Editing an antibody Fv against lipoate-protein ligase

The starting design is an antibody Fv that rests on lipoate-protein ligase with all six of its CDR loops. Nothing here has been assayed: the structures and every effect on binding are predictions from a model.

The target sequence, possibly a single domain of the enzyme: MHGEYKVPGGKLVVADLRVHNGLLTDVRISGDFFLEPPEALDAINHALSGLPAEADEAQLSEAVARALPADAELFGFSPDAVAVVVRRALA

The starting Fv: VH: QVQLQQSGPRLVRPSQTLSLTCAISGDSVTSGRTIQSWIRQSPSRGLEWLGRTWLKSEWINDYAVSVKSRITVNPDTSRNQFTLQLNSVTPEDTALYYCAREEIPKNNDLKYYWGQGTLVTVSS VL: QSALTQPASVSGSPGQSITISCTGTSSDFAYENDVSWYQQHPDKAPKVLLYDLNKRPSGVSSRFSGSKSGNTASLTISGLQAEDQADYHCSSRASPDNFVFGGGTKLTVL

Co-folded model of the target and the binder:
């Protein structure tokens, strides 16, 4: 499953994922955005794995925000942008 | 103040490899939030995007479909530069080659830097 | 590899407004607002005039504005000045990892 979202004023965010037994699996967020530290991207992917495929944008965004280190910096995207792109991949 | 300085040959023979260098001063090629690109310009085709490289957890490269089988863009962190290699050139690769660097803004102010350009002629 | 169509030339008088078009297919504009405009004076590198359709970097005059309707992006220059005489190029993201340019437009200020 594949979704793409060009953030207004930001960068392109891409989601590739699968659904297994109603749960998100093999979640990979990519795009020409940046985040610091760069390892925080793995935290985003892990936080999304195992969530219900019916999770709404608010639930997805909150899960991403909780997974990020407190001092993480995002450039060209946001937890909301990740939520949008994941819902697009599932549509 | 960031500046890009290009170097490389002005004449290359058909079937050879075109190699160009873009040296960065005033900041590092490894700086976060930056993307390094190569663009070329010819009278017949105008501007053409060739490819880019940037550093996340690892170096990432994207190449234009038209040249993907022949192109490599590499960072050289020890010299603070990045390079273009284009294999198996033909006269249709004759162009003015530019390197460029984009800084993704922290404060919503895009910064974009260009090298001075290198005119490369491919002929016998 | 120019995928976008621009007029070869446009002219205007000082003080007038002019518009330069940039037309492609729906796939050329699949990322709606990921359109850029570049200004290029003779013998110089291009510079970014607009990005993200209508955003101006610092130092670019508010006389420059961008818009898009359907598969046509437009650059509008109001209050035309002699220094606006240059070539103008549009670009768009055509895929996650590919960008395309227009053929360029020569603007003459008469």
């Amino acid at each position: 499953m594949h979704g793409e979202y060009k953030v207004p004023g930001g960068k392109l965010v891409v989601a590739d994922l699968r659904v297994h037994n109603g749960l998100l699996t093999d979640v990979r967020i990519s795009g020409d955005f940046f985040l610091e530290p760069p390892e925080a991207l793995d935290a985003i992917n892990h936080a999304l794995s195992g969530l219900p495929a019916e999770a709404d944008e608010a639930q997805l965004s909150e899960a991403v925000a909780r997974a990020l280190p407190a001092d993480a910096e995002l450039f060209g995207f946001s937890p909301d942008a990740v939520a949008v792109v994941v819902r697009r991949a599932l549509a | 103040q960031v500046q890009l300085q290009q170097s490389g040959p002005r004449l290359v023979r058909p079937s050879q490899t075109l190699s160009l260098t873009c040296a960065i001063s005033g900041d590092s090629v490894t700086s976060g939030r930056t993307i390094q690109s190569w663009i070329r310009q010819s009278p017949s085709r105008g501007l053409e995007w060739l490819g880019r490289t940037w550093l996340k957890s690892e170096w990432i490269n994207d190449y234009a479909v038209s040249v993907k089988s022949r192109i490599t863009v590499n960072p050289d962190t020890s010299r603070n530069q990045f390079t273009l290699q284009l294999n198996s050139v033909t006269p249709e690769d004759t162009a003015l080659y530019y390197c460029a660097r984009e800084e993704i803004p922290k404060n919503n102010d895009l910064k974009y830097y260009w090298g001075q350009g290198t005119l490369v002629t491919v002929s016998s | 590899q120019s995928a976008l169509t621009q007029p070869a030339s446009v002219s205007g008088s000082p003080g007038q407004s002019i518009t330069i078009s940039c037309t492609g297919t729906s796939s050329d504009f699949a990322y709606e607002n990921d359109v850029s405009w570049y200004q290029q004076h003779p013998d110089k590198a291009p510079k970014v005039l607009l990005y993200d359709l209508n955003k101006r970097p610092s130092g670019v005059s508010s006389r420059f504005s961008g818009s898009k309707s359907g598969n046509t992006a437009s650059l509008t220059i109001s209050g035309l000045q002699a220094e606006d005489q240059a070539d103008y190029h549009c670009s768009s993201r055509a895929s996650p990892d590919n960008f395309v340019f227009g053929g360029g437009t020569k603007l003459t200020v008469l």

Numbering runs sequentially along each chain, and antibody residues are marked heavy or light. The heavy chain covers two aromatic rings, target Phe34 and Phe75, with heavy Ile104 lying against both. Charge pairs surround this patch. Heavy Glu102 meets target Lys11, heavy Lys106 meets target Glu73, and heavy Arg52 and light Arg93 converge on target Asp32. On the light side, light Asp52 pairs with target Lys6, while light Tyr31 hydrogen-bonds to target Glu4 and leans on target Leu12. Each variant is compared with the baseline, the best design so far.

The first variant, light Phe99 to Arg in CDR-L3, is disfavored by the calculation. The phenylalanine only grazes target Asp32, and the arginine finds no lasting partner despite its complementary charge. Heavy Arg52 also loses its packing against that aspartate. With two arginines already there, the site probably has little use for a third.

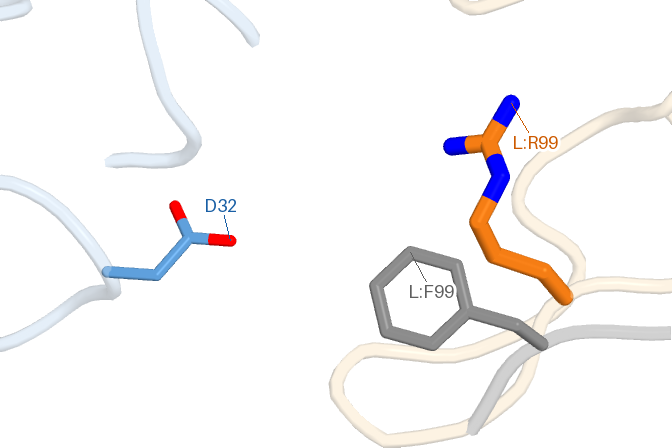
Light Phe99 to Arg near target Asp32, with the old side chain gray, the new one orange and the target blue. Only one of the repeated predictions is pictured each time, with dashes for its possible hydrogen bonds; the discussion ignores those that don't recur across predictions.

With heavy Glu102 to Arg in CDR-H3, predicted affinity falls sharply. The salt bridge to target Lys11 gives way to two positive charges close together, and the light chain loses contacts with target Gly9. Turning an attraction into a repulsion is the likely cause.

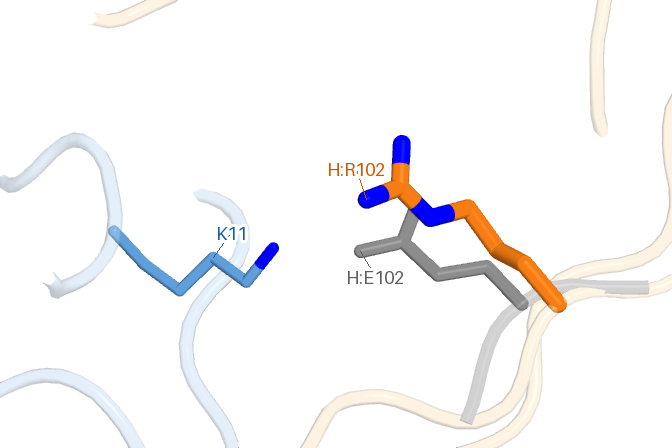
Heavy Glu102 to Arg beside target Lys11.

Light Asp34 to Tyr, in CDR-L1, is inferior by the score. The tyrosine still lies against target Lys6 and adds a hydrogen bond to target Asp32, but light Asp52 loses its bond to the backbone of target Gly9, and some heavy-chain packing goes too. The new contacts apparently do not repay the removal of a small acid beside a lysine.

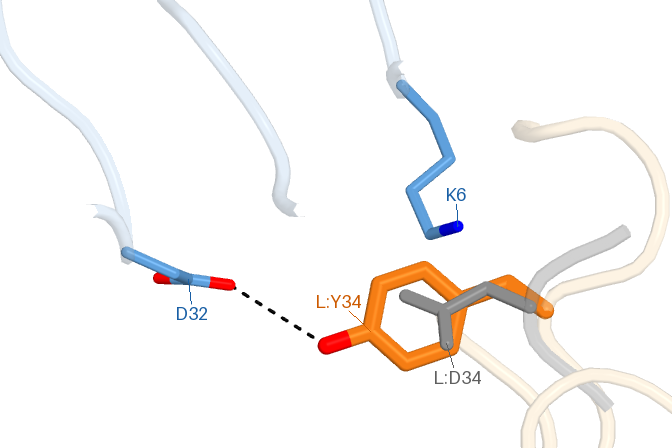
Light Asp34 to Tyr with target Lys6 and Asp32.

Heavy Arg52 to Trp, in CDR-H2, gives a predicted loss. The indole touches target Asp32, as the arginine does, but cannot replace the salt bridge. This suggests that charge matters here beyond simply filling the space.

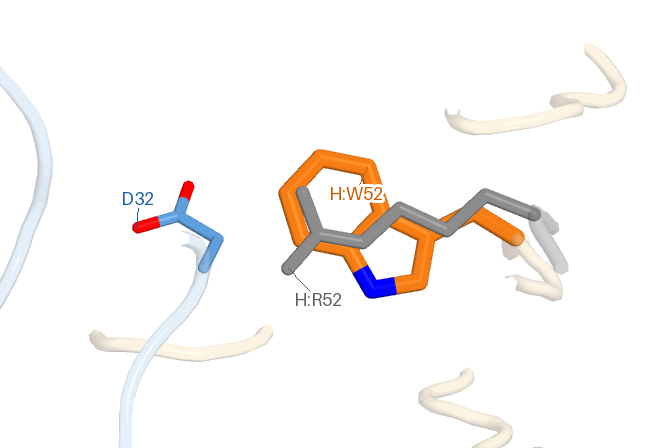
Heavy Arg52 to Trp next to target Asp32.

The next variant, heavy Ile104 to Asp in CDR-H3, is disfavored. The isoleucine nestles against target Lys11, Phe34 and Phe75, whereas the aspartate makes a salt bridge to the lysine and leaves both rings. Hydrophobic cover for the aromatic patch seems worth more than another charge pair.

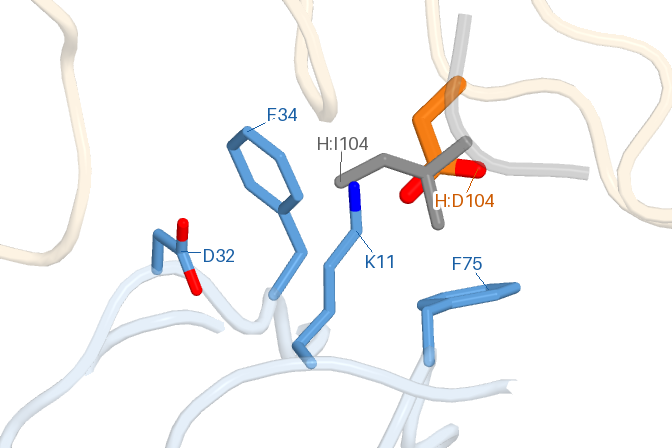
Heavy Ile104 to Asp among target Lys11, Asp32, Phe34 and Phe75.

For heavy Ile35 to Val in CDR-H1, predicted affinity falls. Valine still reaches target Phe34, and heavy Arg33 gains a salt bridge to target Glu36, but packing elsewhere against target Asp32, Phe33 and Gly9 is lost. Being one carbon shorter may loosen the fit.

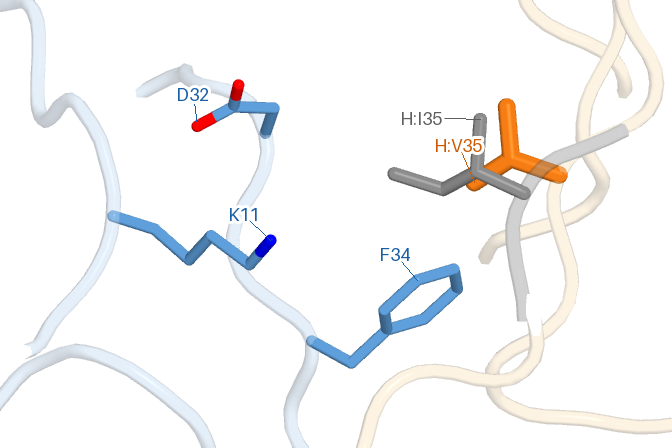
Heavy Ile35 to Val with target Lys11, Asp32 and Phe34.

Light Asp34 to Leu is a predicted loss. Leucine keeps the contact with target Lys6, while light Pro96 gains packing and heavy Arg52 and Lys56 lose some. Since both tyrosine and leucine fall short, the position probably prefers a small or negative side chain, even without a direct salt bridge.

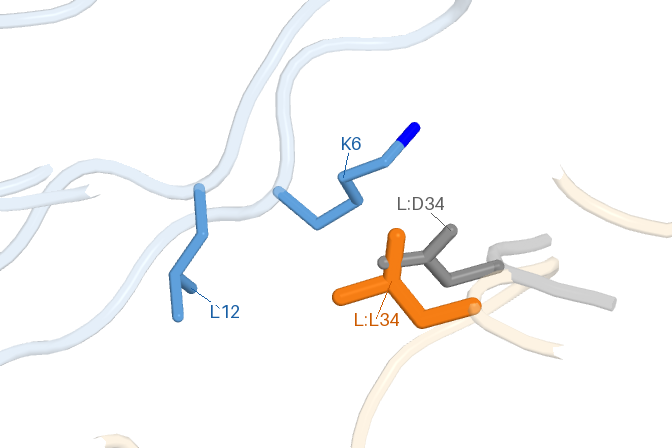
Light Asp34 to Leu near target Lys6 and Leu12.

Light Lys55 to Ser, in CDR-L2, leaves predicted affinity about the same and is not kept. The lysine rests against target Gly9 and the serine makes no persistent contact. Either that touch is worth little, or a new salt bridge between light Glu32 and target Arg88 offsets it.

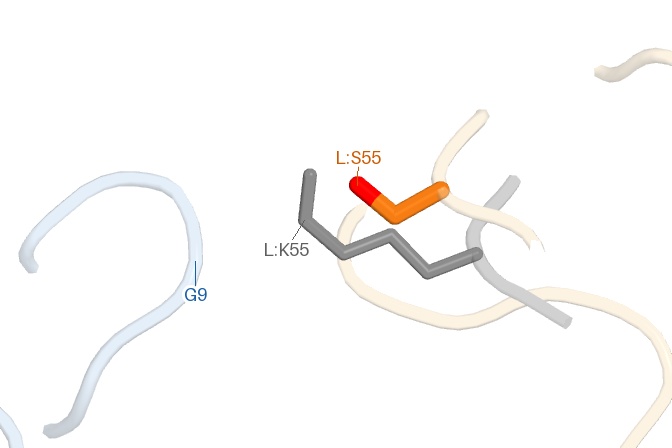
Light Lys55 to Ser by target Gly9.

Light Asp52 to Leu, in the same loop, is strongly disfavored by the calculation. The aspartate holds both the charge of target Lys6 and the backbone of target Gly9, and a leucine side chain can make neither bond. The model cannot place this variant reliably, so its contacts are unknown, but the aspartate looks like an anchor.

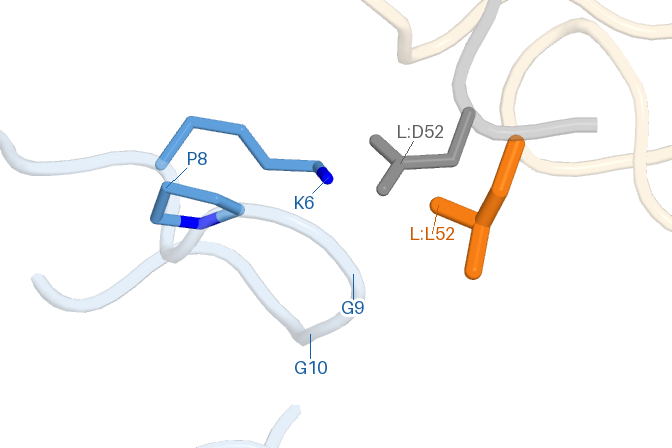
Light Asp52 to Leu with target Lys6, Pro8, Gly9 and Gly10.

Heavy Leu55 to Met, in CDR-H2, is level with the baseline by the score. Both side chains only brush target Phe34, so exchanging them plausibly matters little. The starting design is still the baseline.

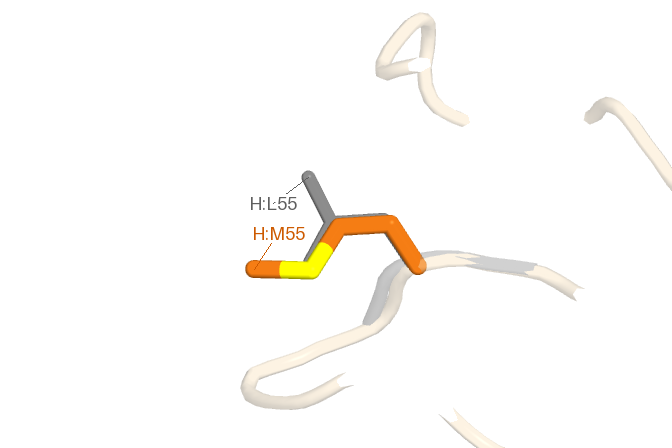
Heavy Leu55 to Met, with no target residue near enough to draw.

With heavy Pro105 to Gly in CDR-H3, predicted affinity rises. The proline has no stable contact and the glycine merely skims target Phe75, so direct contact hardly explains it. Elsewhere, heavy Arg33 gains the salt bridge to target Glu36, and light Lys55 leaves target Gly9. A freer backbone next to heavy Ile104 may let the loop settle better. This variant becomes the baseline.

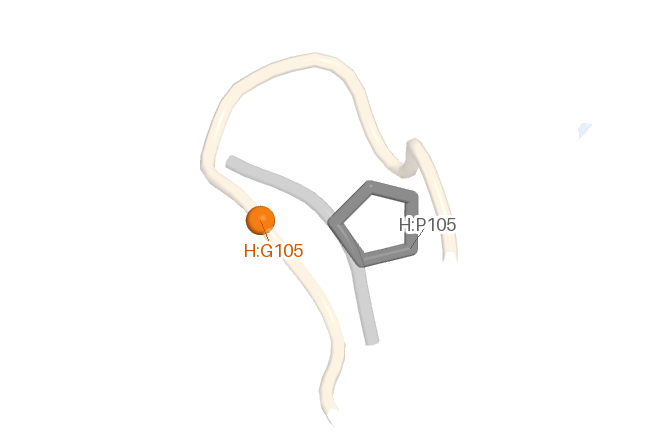
Heavy Pro105 to Gly, with no target residue within drawing range.

Heavy Lys56 to Tyr in CDR-H2, together with light Pro96 to Ala in CDR-L3, brings no clear predicted change. The tyrosine trades hydrogen bonds to the backbone of target Gly31 and Phe33 for packing that extends from target Phe34 to Leu35, Pro38 and Leu41. The alanine largely gives up the proline's contact with target Glu4 and Leu12. The effects may cancel or may each be small, and neither edit is kept.

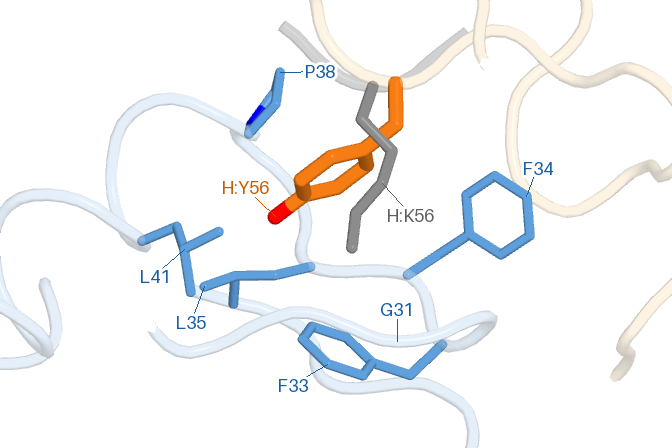
Heavy Lys56 to Tyr with target Gly31, Phe33, Phe34, Leu35, Pro38 and Leu41.

Heavy Arg33 to Lys in CDR-H1, paired with light Pro96 to Arg, is inferior by the score. The lysine keeps target Phe75 but loses target Phe34 and the bridge to target Glu36. The new arginine lies along target Leu12 and Val14 and hydrogen-bonds to target Ser30, yet approaches the like charge of target Arg28. Either edit could be responsible.

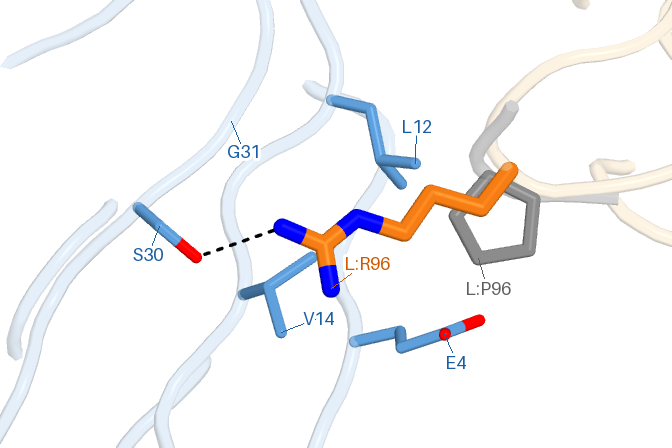
Light Pro96 to Arg among target Glu4, Leu12, Val14, Ser30 and Gly31.

Heavy Trp54 to Tyr in CDR-H2, combined with heavy Leu110 to Arg in CDR-H3, gives a predicted gain. The tyrosine preserves the tryptophan's packing against target Asp32 and Phe34. Where the leucine scarcely reaches target Lys11, the arginine hydrogen-bonds to the backbone of target Gly10, though it brings its charge near that lysine. Heavy Asn108 also settles against target Gly9. A better grip on this glycine loop may outweigh the repulsion, but neither edit is tested alone. Both join the baseline.

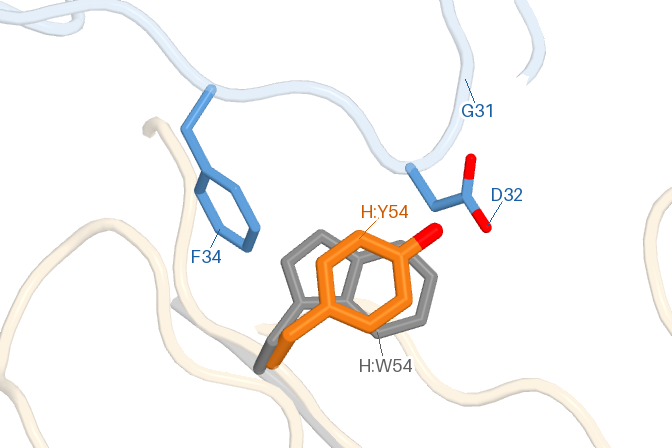
Heavy Trp54 to Tyr beside target Gly31, Asp32 and Phe34.

Heavy Arg33 to Asn is neither favored nor disfavored, so the arginine stays. Asparagine keeps the contact with target Phe75 while dropping target Phe34 and the bridge to target Glu36. That bridge therefore seems dispensable, which cautions against using it to explain the earlier outcomes.

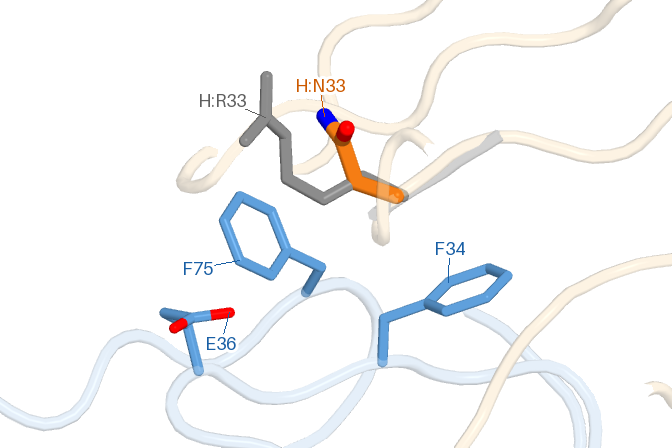
Heavy Arg33 to Asn with target Phe34, Glu36 and Phe75.

With light Lys55 to Ile, predicted affinity holds about steady, and the edit is not adopted. The lysine has no regular partner in this baseline, and isoleucine only grazes target Gly9, while heavy Lys106 slips off target Phe75. As with serine, the position appears tolerant.

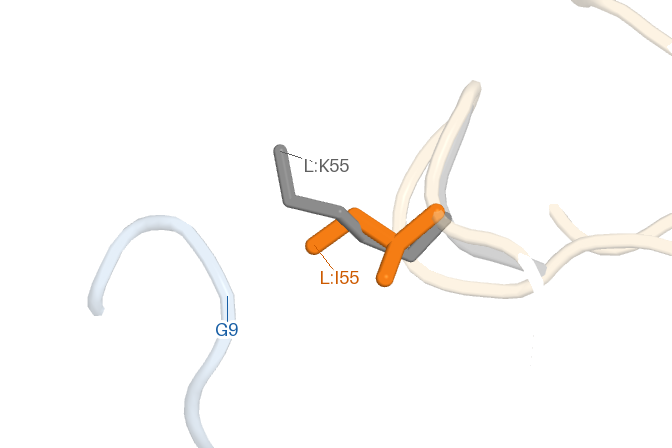
Light Lys55 to Ile near target Gly9.

The best design carries heavy Pro105 to Gly, heavy Trp54 to Tyr and heavy Leu110 to Arg. It is far superior to the start by the score, and its interface is modelled with confidence.

Its sequence: VH: QVQLQQSGPRLVRPSQTLSLTCAISGDSVTSGRTIQSWIRQSPSRGLEWLGRTYLKSEWINDYAVSVKSRITVNPDTSRNQFTLQLNSVTPEDTALYYCAREEIGKNNDRKYYWGQGTLVTVSS VL: QSALTQPASVSGSPGQSITISCTGTSSDFAYENDVSWYQQHPDKAPKVLLYDLNKRPSGVSSRFSGSKSGNTASLTISGLQAEDQADYHCSSRASPDNFVFGGGTKLTVL

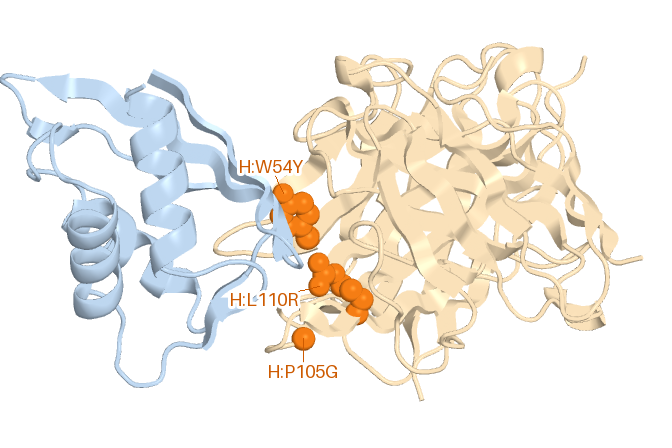
The final complex, with the target pale blue, the Fv pale orange and the side chains that differ from the start as orange spheres.

For this target, the predictions favor hydrophobic cover over target Phe34 and Phe75, ringed by matched charges. The cover comes from isoleucines at heavy 35 and 104 and an aromatic ring at heavy 54. The acids at heavy 102 and light 52, facing target Lys11 and Lys6, appear to matter most. Arginine at heavy 52 is preferred against target Asp32, and aspartate at light 34 beside target Lys6. The calculation also favors glycine at heavy 105 and, as a pair, tyrosine at heavy 54 with an arginine at heavy 110 that reaches the target backbone.

Light 55 and heavy 55 tolerate the replacements tried, and heavy 33 accepts asparagine. The predictions argue against reversing or removing the central charge pairs, shortening or charging the isoleucines, putting a bulky neutral residue at light 34, and crowding target Asp32 with another arginine. An extra hydrogen bond or salt bridge does not by itself raise predicted affinity when existing contacts are given up to make it.